# Substitutions in a nanobody against a DUF433 protein

The starting design was a 116-residue nanobody (VHH) that sat against a DUF433 domain-containing protein from Bacteroidota, using both its CDRs and part of its framework.

Target sequence: MYIYKNIISVEEGKRNGKPCIRDMRITVEDILRWLASGMSFEDIIQDFPELNKEDIVVALEFSANQQKRIFYDVAA

Starting nanobody: QVQLQESGGGLVQPGGSLRLSCAASGDTSGIDEIGWYRQSPGKQRELVATIASDGETNHVYSVKGRFTISRENAKNAWYLQMNSLKPEDTGVYYCHALFDDGTVSWGQGTQVTVSS

Folding the sequences together gives this model.
């Protein structure tokens, strides 16, 4: 089931229900951790050439939106 | 840590067949997905086929019906059966593991050359 921009999907049983890119088994969490480890967009795409730059950007946007919601809920 | 080693590459004529093997050493219990990728000279590496931990397989359109990814019952080896080979299938074939924690491992590659 797509939950954000027809790029982020969630499927029961896939990667323990974590948000993934399209129909792939790559999670938003994977992308965040790879970037945090110092990988560039190009490094990530070299490991997964089926990804494009938009996929990575949308994963970052999705993550930023989730931080916004968490902050709002905690402040209430 | 898992180390992946490919084998089974070689020179074949158009229309021929090859079976590639990917052998894993180490703990394979954390592998979420195994994939085969290939790289032709001067081109980027591209996905060929995947097999998920639940047994679901996917093949890219250009190889569908000709290549089949599979897993050995002992779960320490994976195969790519390549039938009806074409010159455009020439390249280095890599085994690739995606782990539950997002770790990625690559094999060293095996050369496949399809030439008359």
């Amino acid at each position: 089931m797509y939950i954000y921009k027809n790029i982020i999907s969630v499927e029961e049983g896939k990667r323990n229900g974590k948000p993934c890119i399209r129909d792939m088994r790559i999670t938003v969490e994977d992308i965040l951790r790879w970037l945090a480890s110092g990988m560039s967009f190009e490094d990530i795409i070299q490991d997964f050439p089926e990804l494009n730059k938009e996929d990575i950007v949308v994963a970052l946007e999705f993550s930023a939106n989730q931080q916004k919601r968490i902050f709002y809920d905690v402040a209430a | 840590q898992v180390q992946l080693q490919e084998s089974g590459g070689g020179l074949v004529q158009p229309g021929g067949s090859l079976r590639l093997s990917c052998a894993a050493s180490g703990d394979t219990s954390g592998i979420d997905e195994i994939g085969w990728y290939r790289q032709s000279p001067g081109k980027q590496r591209e996905l060929v086929a995947t097999i998920a931990s639940d047994g679901e397989t996917n093949h890219v359109y250009s190889v569908k019906g000709r290549f089949t990814i599979s897993r050995e019952n002992a779960k320490n080896a994976w195969y790519l059966q390549m039938n009806s080979l074409k010159p455009e299938d020439t390249g280095v074939y890599y085994c690739h593991a995606l782990f539950d924690d997002g770790t990625v491992s690559w094999g060293q590659g095996t050369q496949v050359t399809v030439s008359s």

Numbering runs sequentially along each chain and follows no antibody scheme. All structures and changes in binding described here were computed, and none was checked by measurement.

The binder's CDR1 and CDR2 met the target's loop arginines. D32 lay against R15 and formed a salt bridge with R25, which E33 and A52 also touched. In CDR3, D100 and G102 made backbone hydrogen bonds to the target's R15 and W34, while H96 and V104 rested on its F48. From the framework, Y37 contacted target P49 and hydrogen-bonded to E50, L47 leaned on E50, and W106 hydrogen-bonded to target D47.

Each variant was compared with its parent, the best design at that point.

## D32Q/G102F

This pair was predicted to be strongly deleterious. No reliable pose emerged, so there were no new contacts to inspect. Glutamine removed the charge that had paired with target R25, and phenylalanine put a large ring where glycine had approached target W34. Either could have been responsible, and the starting design remained the parent.

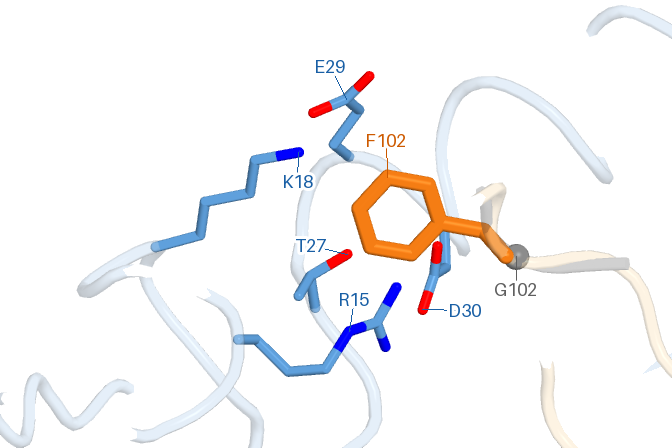
G102F overlaid on the parent's pose near target R15, T27 and D30, with the old side chain gray, the new one orange and target residues blue. Each close-up shows one of several predicted models, with close polar atoms joined by dashes; some don't hold up in repeat predictions, and the text doesn't count them.

## H96N

H96N came out far behind in the prediction and was dropped. The histidine had rested against target F48, whereas the asparagine variant could not be placed with confidence. Asparagine keeps some hydrogen-bonding ability but has no ring, suggesting that the size or flat face of histidine mattered here.

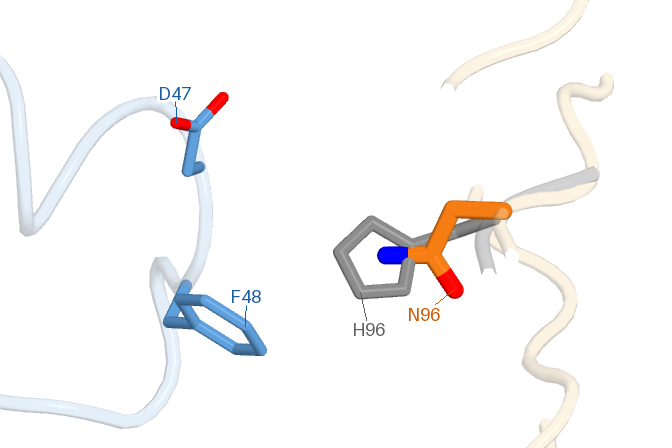
H96N overlaid on the parent's pose, beside target D47 and F48.

## D54E/G102S

With D54E/G102S the modelled interface improved, and this variant became the parent. D54 had made no lasting contact, but glutamate, one methylene longer, reached target R25 and formed a salt bridge. S102 kept the backbone hydrogen bond to target W34, added one to D30, and lay against D30 and R33. Binder V104 also picked up W34. Both substitutions made plausible contributions, so neither could take sole credit.

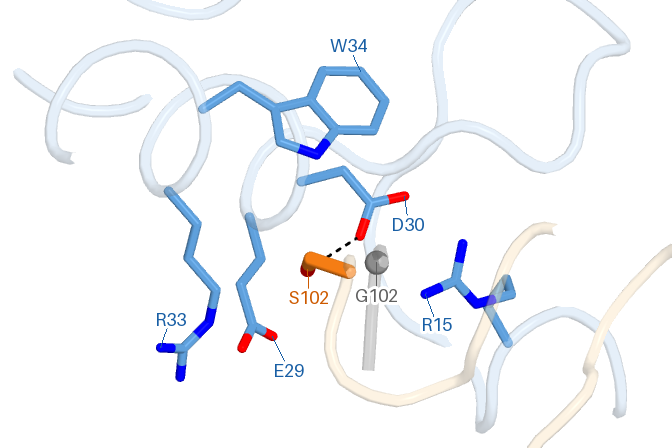
G102S with target D30, R33 and W34 among the surrounding residues.

## A52D/E54Q

The prediction put A52D/E54Q far behind the parent. D52 kept alanine's contact with target R25 and added a salt bridge, while Q54 lost its own bridge and only grazed target G13. Moving the negative charge was evidently not an even trade. Glutamate may have had the better geometry, or aspartate may have fitted poorly at the closely apposed position 52.

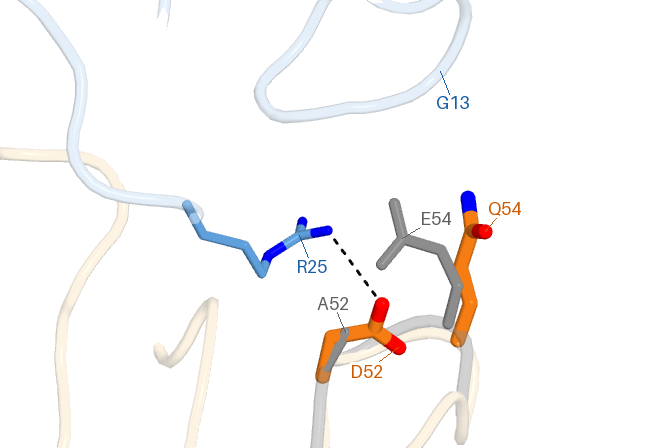
A52D/E54Q with target G13 and R25.

## D32Y/S102E

These substitutions were predicted to be very harmful, and the complex had no dependable pose. In the parent, D32 had bridged both target R15 and R25, which tyrosine could not do. Glutamate at 102 brought a negative charge to where serine had hydrogen-bonded to target D30. Repulsion there was a reasonable suspect, though it was not tested alone.

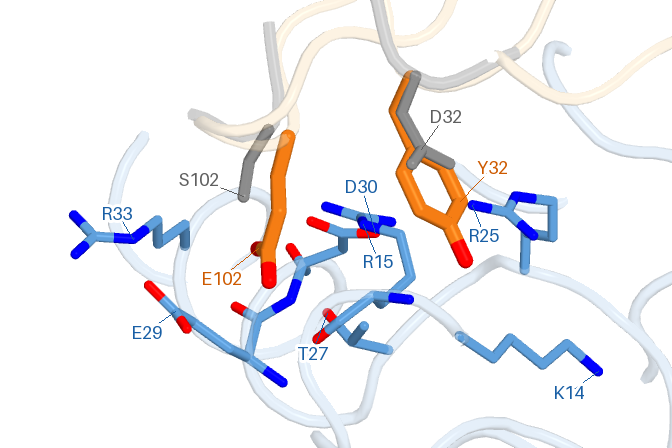
D32Y/S102E overlaid on the parent's pose, near target R15, R25, D30 and R33.

## L98Y

L98Y was predicted to be strongly beneficial and was carried forward. Leucine had only skimmed target R15, R25, D30 and W34. Tyrosine packed against R15, I26, D30, W34 and F48, and hydrogen-bonded to R15 and D30. An aromatic ring with a polar tip appeared well matched to this mix of hydrophobic and charged residues.

Nearby, binder H96 gained a hydrogen bond to the backbone of target D47. V104 traded its W34 contact for D47, and S102 lost touch with R33.

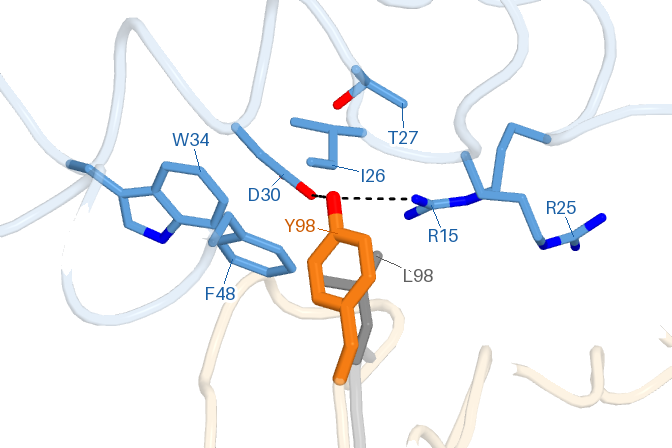
L98Y among target R15, I26, D30, W34 and F48.

## H96F/Y98F

The modelled interface deteriorated sharply with H96F/Y98F. F98 still touched target I26, D30 and W34 but, lacking the hydroxyl, made no hydrogen bonds to R15 or D30. F96 kept neither of histidine's contacts with D47 and F48.

The framework shifted too: binder Y37 moved from target P49 to F48, Q44 met P49, and R45 paired with D47, which lost its hydrogen bond to W106. Ring shape alone seemed insufficient at one or both positions, and the parent was kept.

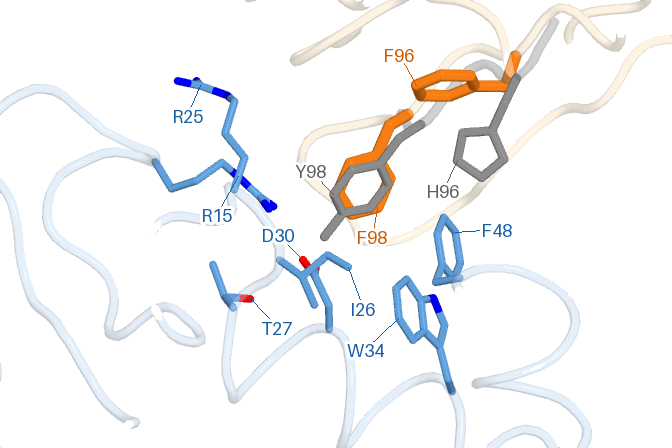
H96F/Y98F with target residues including R15, D30, W34 and F48.

## F99W

F99W came out behind in the prediction. Both rings barely reached target R15, and the only new interaction was a hydrogen bond from binder Y98 to the backbone of target R25. The contacts did not explain the setback.

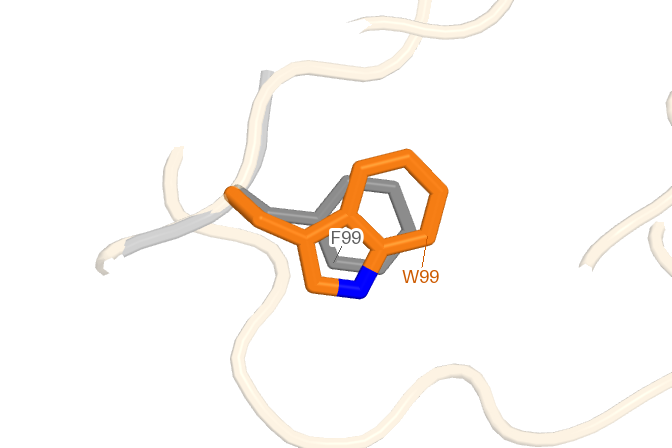
F99W, with no target residue close enough to be drawn.

## Y98W/F99Y

This combination was predicted to be highly deleterious. It gave no trustworthy pose. Tryptophan is wider than tyrosine and lacks the hydroxyl, so it may not have fitted between target R15, D30 and W34. Position 99 had been peripheral, although F99W had shown that it could still matter.

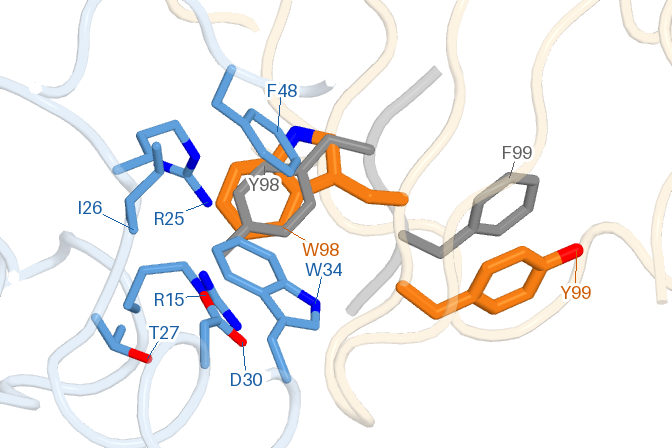
Y98W/F99Y with target R15, I26, D30, W34 and F48 among the residues shown.

## E54Q/H96Y

E54Q/H96Y fell far behind in the prediction. Q54 again gave up the salt bridge to target R25 and merely brushed G13. Y96 had no stable contact in place of histidine's with D47 and F48. Binder E33 also left target R25, and L47 left E50.

Binder Y37, Q44 and R45 rearranged as they had with H96F/Y98F, hinting that a larger ring at 96 disturbed the way the framework sat.

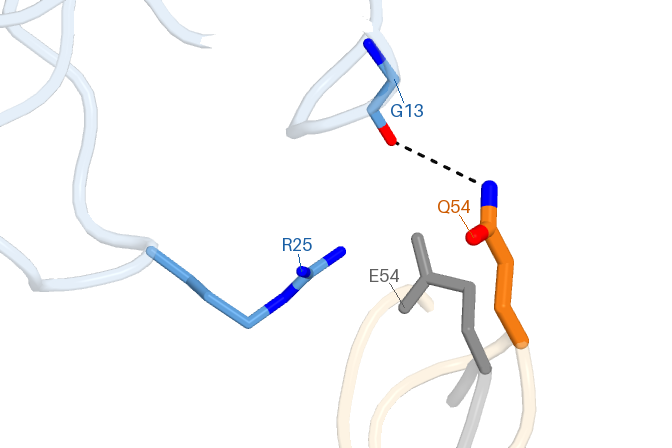
E54Q with target G13 and R25.

## E54R/F99W

The modelled interface deteriorated greatly with this pair. R54 lost the salt bridge to target R25 and only grazed N16, W99 stayed at the fringe of R15, and binder Y98 lost contact with target I26. F99W alone had cost less, so reversing the charge next to a target arginine probably added to the damage.

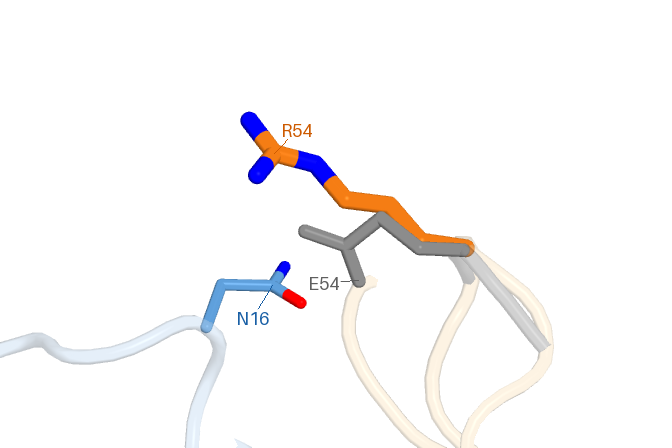
E54R beside target N16, with the parent overlaid on the new pose.

## E33Q/N58K

E33Q/N58K was predicted to be helpful and became the new parent. Q33 lay against target R25 as glutamate had. N58 had made no consistent contact, whereas the longer lysine reached target D23, forming a salt bridge and a hydrogen bond to its backbone, despite coming near the positive K14. Binder Y98 added a hydrogen bond to the backbone of target T27. The lysine offered the more visible explanation, but the substitutions were never separated.

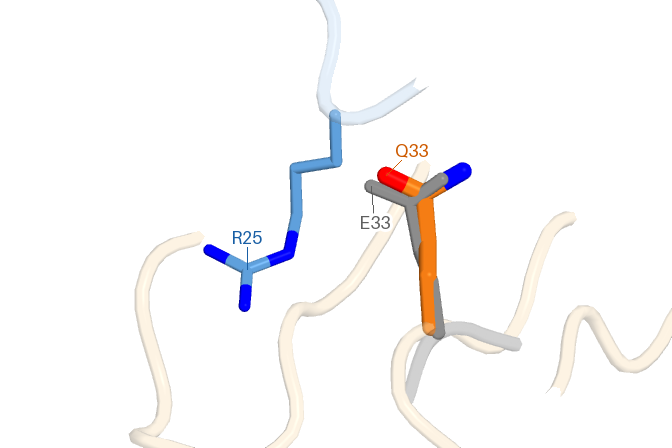
E33Q beside target R25.

## S53K

S53K was predicted to be neutral, so the parent stayed. Serine and lysine both made only glancing contact with target R25. The added positive charge was presumably tolerated because the side chain could stay clear of the arginine.

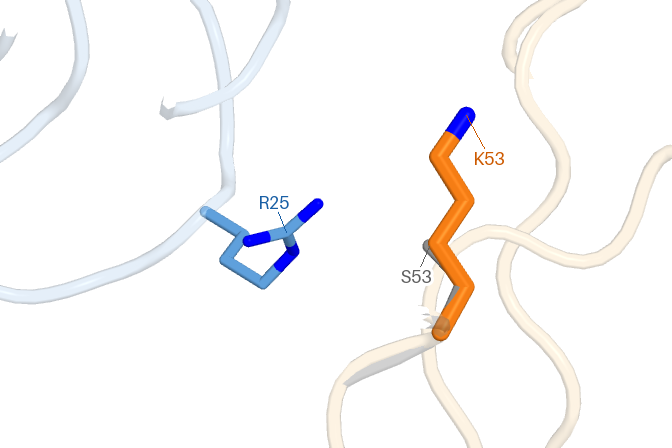
S53K near target R25.

## D32N

The prediction found D32N harmless but no better, and it was not kept. Asparagine lost the salt bridges to target R15 and R25, yet still lay against R15 and made hydrogen bonds to R25, including through backbone. Binder Y98 lost its packing on R15 and its bond to T27. A neutral polar group of the same size could apparently stand in for aspartate in this parent.

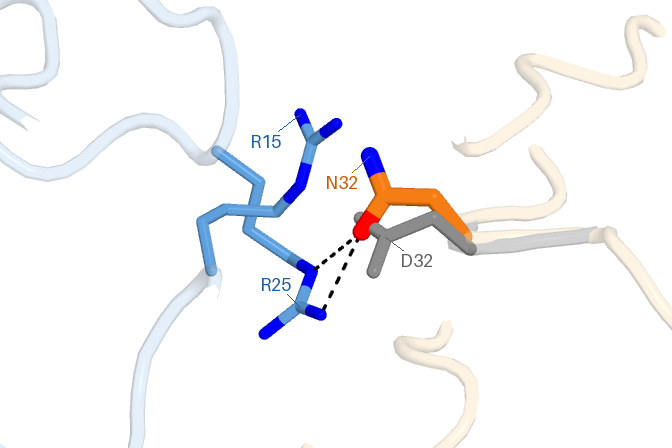
D32N with target R15 and R25.

## D32E/V104Y

D32E/V104Y was predicted to be deleterious. E32 preserved the salt bridges to target R15 and R25. Y104 kept valine's contacts with D47 and F48, reached W34 and hydrogen-bonded to D47, while binder S102 regained its bond to D30 and its contact with R33.

However, binder H96 lost its bond to the D47 backbone, and Y98 stopped packing on R15 and switched its backbone partner from T27 to R25. The larger side chains may have nudged CDR3 out of a better arrangement.

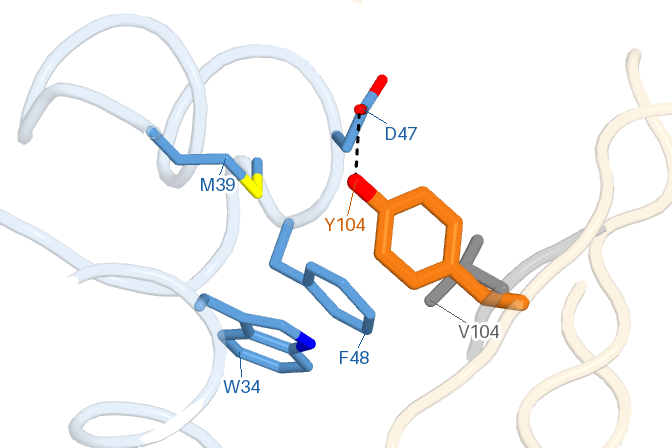
V104Y with target W34, M39, D47 and F48.

## F99L

With F99L the modelled interface was essentially unchanged, and the parent was retained. Leucine skirted target R15 just as phenylalanine had, and binder S102 lost its packing against W34. An aromatic ring did not seem necessary at 99.

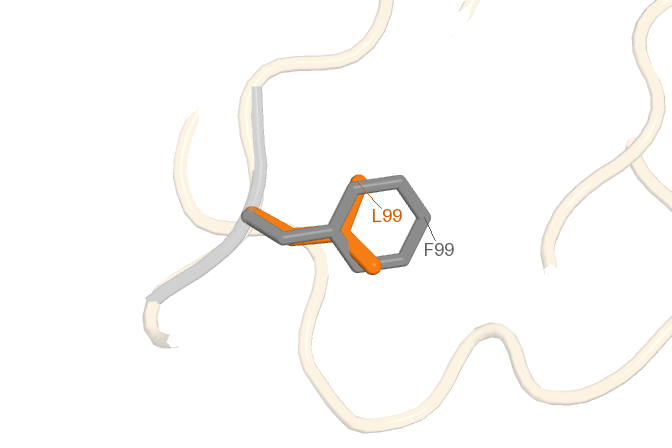
F99L, with no target residue near enough to appear.

## D32I/Y98L

This variant came out behind in the prediction. I32 still touched target R15 but made no salt bridges. L98 kept only F48 from tyrosine's contacts and lost the hydrogen bonds. Binder Q33 left target R25, and new interactions, from E56 to R25 and from S102 to D30 and R33, did not compensate. The result agreed with the earlier gain from L98Y, although I32 may have contributed.

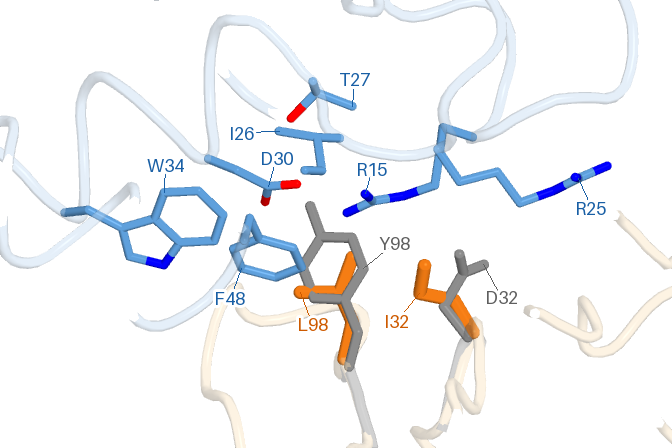
D32I/Y98L with target R15, R25, D30, W34 and F48 among the residues shown.

## D100E/V104T

D100E/V104T was predicted to be harmful. D100 had by then become marginal to target R15, and E100 restored a backbone hydrogen bond to it. T104 stayed on F48 and hydrogen-bonded to D47, and binder S102 bonded to D30.

As with D32E/V104Y, binder H96 lost its bond to the D47 backbone and Y98 swapped the backbone of T27 for that of R25. A hydroxyl at 104 may have competed with histidine for D47, but neither variant isolated this.

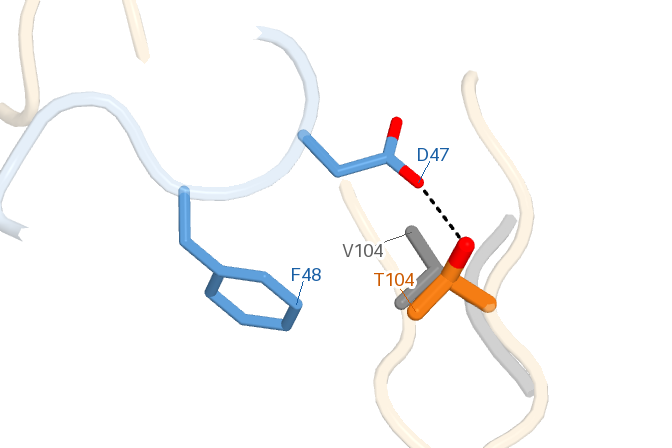
V104T beside target D47 and F48.

## The final design

The best design carried E33Q/D54E/N58K/L98Y/G102S. It came out far ahead of the start in the prediction, with a confidently modelled interface.

Final nanobody: QVQLQESGGGLVQPGGSLRLSCAASGDTSGIDQIGWYRQSPGKQRELVATIASEGETKHVYSVKGRFTISRENAKNAWYLQMNSLKPEDTGVYYCHAYFDDSTVSWGQGTQVTVSS

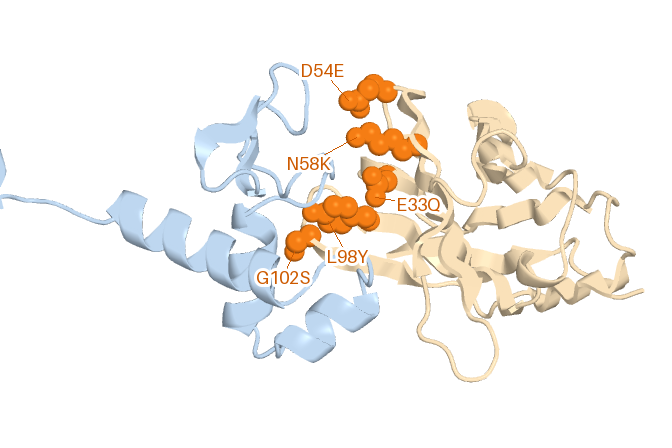
The final complex, with the target pale blue, the binder pale orange and the side chains that differ from the start as orange spheres.

## What this target wants from a binder

The predictions most clearly favored tyrosine at binder position 98, packing among target I26, W34 and F48 and hydrogen-bonding to R15 and D30. Variants with phenylalanine, tryptophan or leucine there all did worse, though each had a second substitution. Histidine was preferred at 96, against target D47 and F48. Asparagine alone was predicted to be very costly, and larger rings appeared only in poor variants.

Around target R15 and R25, the predictions favored acidic or polar partners: glutamate at binder 54, and aspartate or asparagine at 32. Lysine at 58, reaching target D23, and serine at 102, beside D30 and W34, each belonged to a beneficial pair. Valine at 104 and the framework's Y37, L47 and W106 covered the target's D47 to E50 stretch.

The modelled results argued against removing or reversing the charge at 54, tryptophan at 99 and, more tentatively, bulky or acidic residues at 102 and hydroxyl groups at 104. Added contacts were not enough in themselves, particularly when they came at the expense of those made by binder H96 and Y98.